Student: The target is a bacterial MobA-like NTP transferase domain-containing protein.

Target sequence: MSFSGIVLNGGSSTRMGRDKSEIFYKGRRLLDIAIDSLLAADAYDVVIVGGVTKFNFTGERVTYCEDLFPNEGPLGGVITGLKSVKSDIAMILACDYLDVDRSLILECISKLDSRNMVFPVYEGKDQYLFSAIRVDTLHELELQFMKGVRSIHKATANLDCQSYESSSPGKLRSANTPSQLNED

Starting minibinder: MDDESERYLRFMEIWLKQAEKLYRQFRDMGDEEFDEIYEEFKRRFLGLLERFREAEDDEEQFEILQEALRLETEFRRKLREYFRRERERRR

Tutor: All structures and binding outcomes here are computed predictions, not measurements.

Student: What happens with Q66S and F83W in the binder?

Tutor: The mutant ranks far better and becomes the best design so far. Both positions lie in the binder's third helix. F83 has no stable contact, whereas the larger tryptophan rests against target K86. Serine gives up Q66's contact with target L143. A broad ring suits a lysine's long hydrocarbon stem, which may explain the gain, but the substitutions are not tested separately.

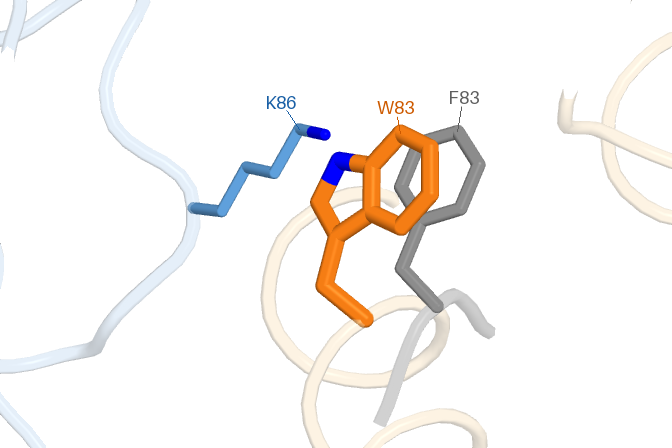
Binder F83W beside target K86, with the old side chain gray, the new one orange and the target blue. Dashes in these pictures mark polar contacts in a single prediction; only those that persist from model to model count as bonds in the text.

Student: What about adding W15F, Q18N and R90E?

Tutor: Predicted binding is reduced, so none is kept. In the first helix, W15 donates a hydrogen bond to target E142, which phenylalanine cannot do. The shorter N18 still meets target L68 but loses Q18's contacts with target K83 and S84. Near the binder's end, E90 loses a faint contact with target Y44. The lost hydrogen bonds may matter, though this mutant cannot apportion blame.

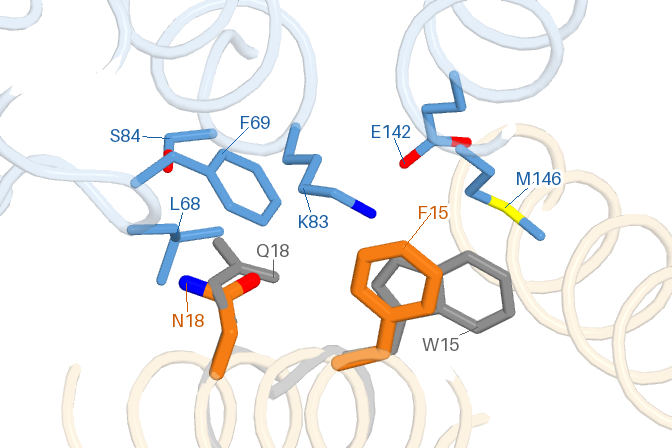
Binder W15F and Q18N with target L68, F69, K83, S84, E142 and M146.

Student: And Q18N with L22N and R76H?

Tutor: This mutant ranks better and is the new best design so far. N18 again keeps only target L68. Where L22 leans on target S84, asparagine hydrogen-bonds to the backbone of target K83. H76 preserves the arginine's bond to that backbone and also touches target L138. Since histidine is mostly neutral, it plausibly eases repulsion from K83, but the three substitutions share the credit.

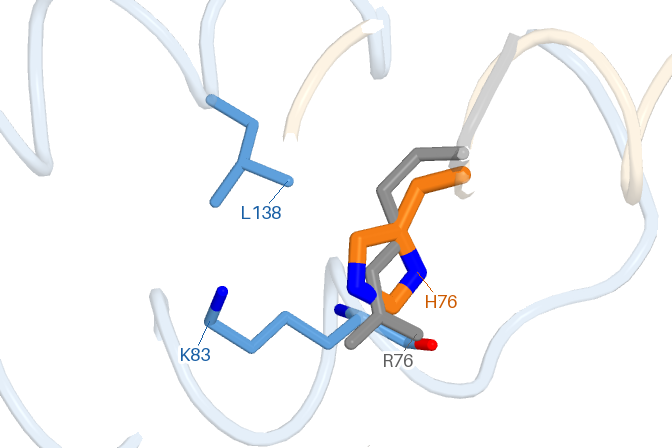
Binder R76H with target K83 and L138.

Student: How do F11D and N18T fare on that design?

Tutor: They are predicted to weaken binding and are dropped. Binder F11 sits against a hydrophobic patch of target F69, F145 and M146, while aspartate only grazes F69. T18 trades target L68 for K83. A small, charged side chain is a poor match for that patch, making F11D the likelier cause.

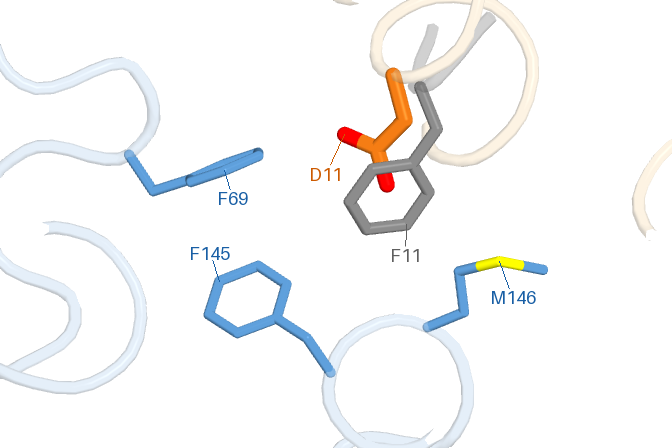
Binder F11D with target F69, F145 and M146.

Student: What do R7Q and F26M do?

Tutor: Predicted binding is essentially unchanged, and the best design so far stays. Q7 loses the arginine's hydrogen bond to the backbone of target M146, and M26 loses the ring's contacts with target T63 and K86. New contacts elsewhere, including binder R87 bonding to the backbone of target K86, may compensate.

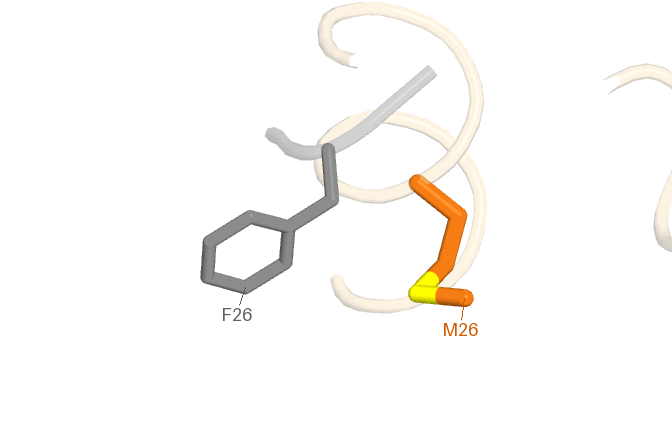
Binder F26M, with the old binder laid onto the new pose and no target residue near enough to draw.

Student: What about L69H alone?

Tutor: It is predicted to strengthen binding and is carried forward. Binder L69, in the third helix, lies against target H139, E142 and L143. Histidine retains these, reaches target M146 and hydrogen-bonds to E142. This stretch of target helix mixes polar and hydrophobic groups, so a ring that both packs and hydrogen-bonds seems to suit it better than leucine.

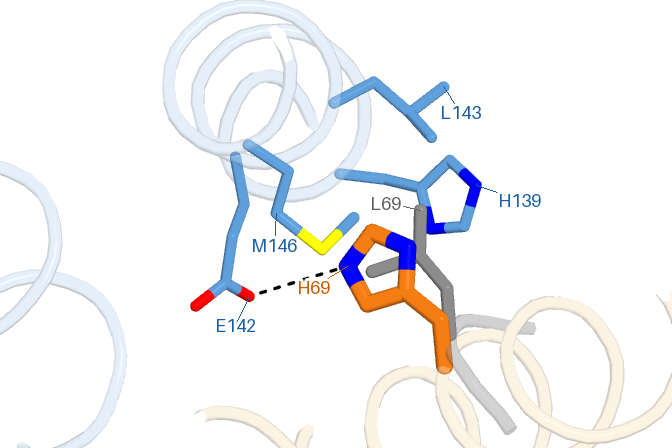
Binder L69H with target H139, E142, L143 and M146.

Student: What follows from I14L and F26D?

Tutor: The mutant ranks far worse than the design with H69, which stays. Binder I14 touches target L68 and F69, but leucine, branching differently, keeps only L68. D26 remains against target K86 and adds a salt bridge. An exposed charge pair may be poor compensation for lost hydrophobic surface, although the contacts change too little to explain such a large drop.

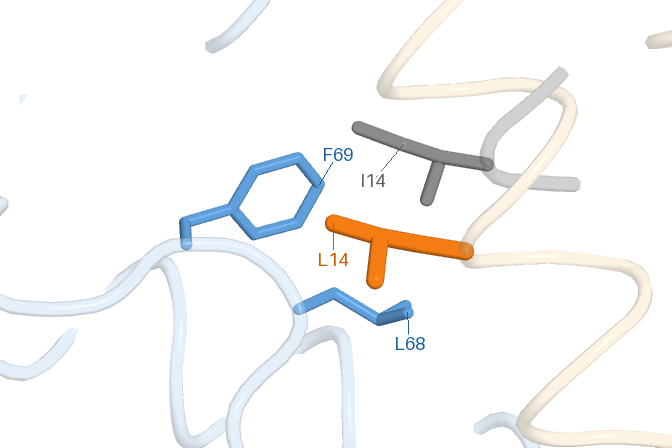
Binder I14L with target L68 and F69.

Student: And W15F, K21R and H76K together?

Tutor: Predicted binding is greatly reduced, and all three are discarded. F15 keeps target M146 but loses E142. R21 merely brushes target K83 and S84 instead of Y64, C65 and E66. K76 loses the histidine's bond to the backbone of target K83 and puts a positive charge near that lysine. The binder also shifts, and its N22 and F26 lose contacts, so the damage probably has several sources.

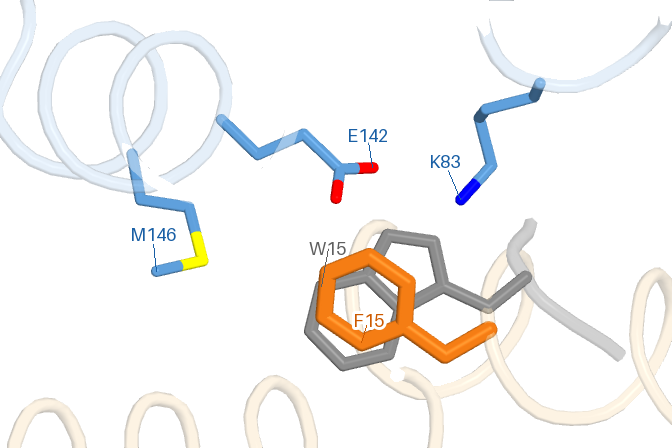
Binder W15F with target K83, E142 and M146.

Student: What does W15F do by itself?

Tutor: It ranks worse, so tryptophan stays. Phenylalanine still lies against target E142 and M146, but lacks the ring NH that bonds to E142. With the substitution isolated, the inference is firmer: this position benefits from a hydrogen-bond donor on a large aromatic ring.

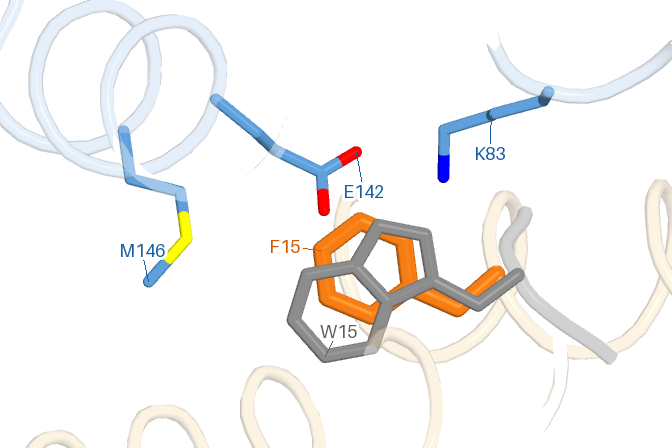
Binder W15F with target K83, E142 and M146.

Student: How about F11L, R70K and R87A?

Tutor: They are predicted to weaken binding greatly and are not kept. L11 holds target F69 and M146 but misses F145. Binder position 70 only skims target H139 with either side chain. A87 still touches target Y44, but loses the arginine's hydrogen bonds to target S2 and the K86 backbone. Binder H69 also loses its bond to target E142. Shortening positions 11 and 87 may loosen both ends of the interface.

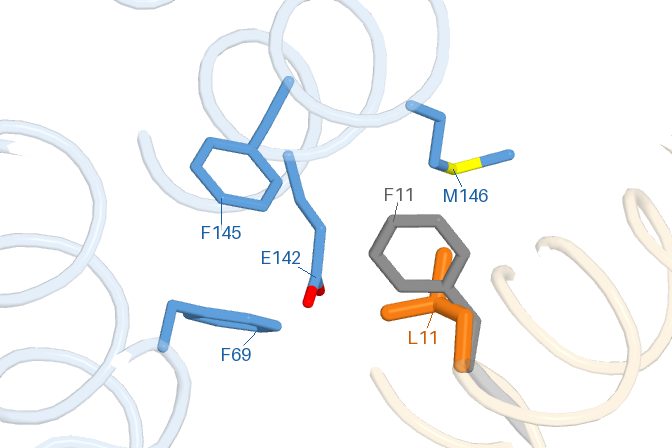
Binder F11L with target F69, E142, F145 and M146.

Student: And F11L with E72Q and R87L?

Tutor: This ranks far worse and is set aside. The mutant cannot be placed reliably on the target, so its contacts are unknown. Chemically, it removes the ring at binder position 11, the charge that pairs binder E72 with target K83, and the hydrogen-bonding group of binder R87. Any of these could contribute.

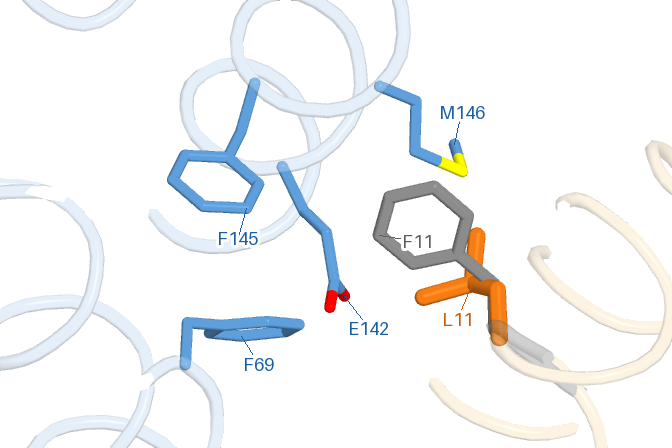
Binder F11L, laid onto the earlier design's pose, with target F69, E142, F145 and M146.

Student: What happens with T73I and H76M?

Tutor: Predicted binding falls sharply, so neither is retained. Binder T73 hydrogen-bonds to target H139, whereas isoleucine touches target L138 instead. M76 still lies along target K83 but loses the bond to its backbone. Both substitutions replace polar groups with hydrophobic ones, which suggests that this part of the target needs hydrogen-bond partners.

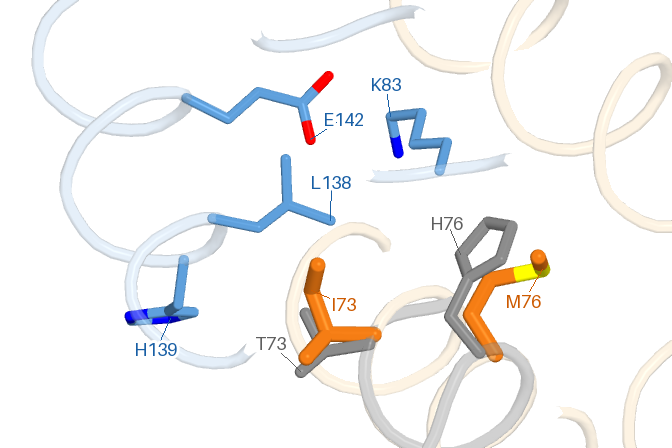
Binder T73I and H76M with target K83, L138, H139 and E142.

Student: What about F11Y?

Tutor: It ranks worse, and phenylalanine stays. Tyrosine touches target L68 and F69 but leaves F145 and M146. The binder shifts, separating its W15 from target E142 and breaking its R7's bond to the backbone of target M146. The added hydroxyl may be too polar or bulky for the patch.

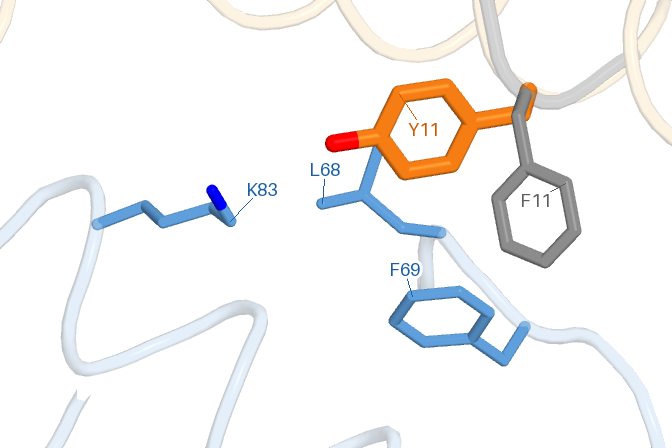
Binder F11Y with target L68, F69 and K83, the old binder laid onto the new pose.

Student: And K17L?

Tutor: Predicted binding is about the same, and the substitution is not adopted. Neither lysine nor leucine at this first-helix position makes a lasting contact with the target, which probably explains the indifference.

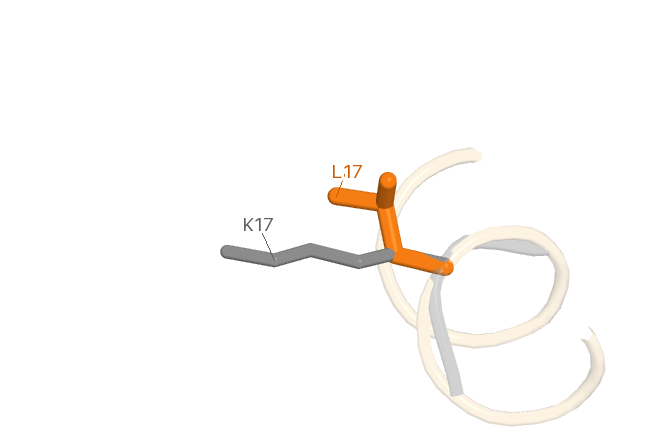
Binder K17L, with no target residue near enough to draw.

Student: What does E72D do?

Tutor: The mutant ranks about level with the best design so far, which stays. Like binder E72, aspartate forms a salt bridge with target K83 while sitting near the similarly charged target E142. The shorter acid apparently does the same job.

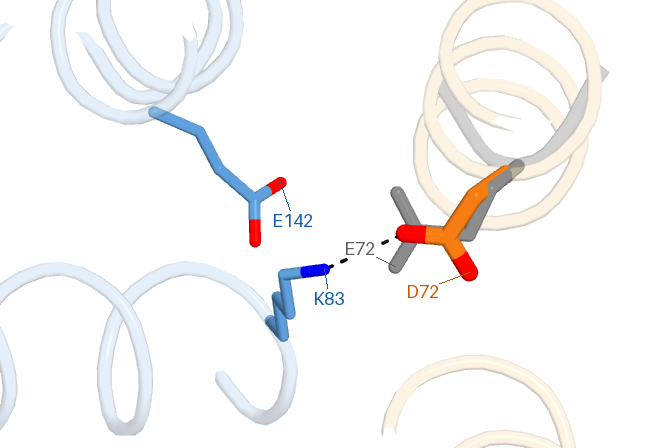
Binder E72D with target K83 and E142.

Student: Which design is best overall?

Tutor: The one carrying Q18N, L22N, Q66S, L69H, R76H and F83W. It ranks far better than the start, and its interface is predicted with confidence.

Final design: MDDESERYLRFMEIWLKNAEKNYRQFRDMGDEEFDEIYEEFKRRFLGLLERFREAEDDEEQFEILSEAHRLETEFHRKLREYWRRERERRR

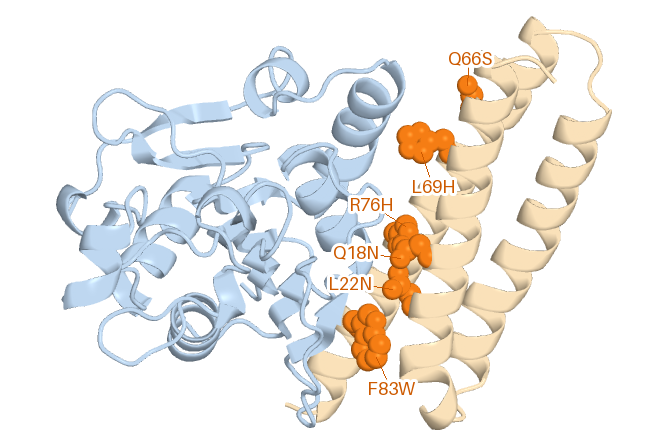
The final complex, with the target pale blue, the binder pale orange and the side chains that differ from the start as orange spheres.

Student: So what does this target want from a binder?

Tutor: On the binder's first helix, the predictions favor phenylalanine at 11 against target F69, F145 and M146, and tryptophan at 15 bonding to target E142. Even close aromatic replacements rank worse. On the third helix, they favor histidine at 69, which both packs against the target helix and bonds to E142.

Around target K83, they favor neutral hydrogen-bonding groups, binder N22 and H76, with an acid of either length at 72. Binder T73 bonds to target H139, I14 covers target L68 and F69, W83 lies against target K86, and R87 reaches target S2 and the K86 backbone. Apart from the acid, support for these comes from combined substitutions and is less certain. Binder R80 and R84 pair with target D88 but are never varied.

The predictions argue against smaller or more polar side chains at 11 and losing the donor at 15. More tentatively, they disfavor a positive charge at 76, making 73 and 76 hydrophobic together, and removing the arginine at 87.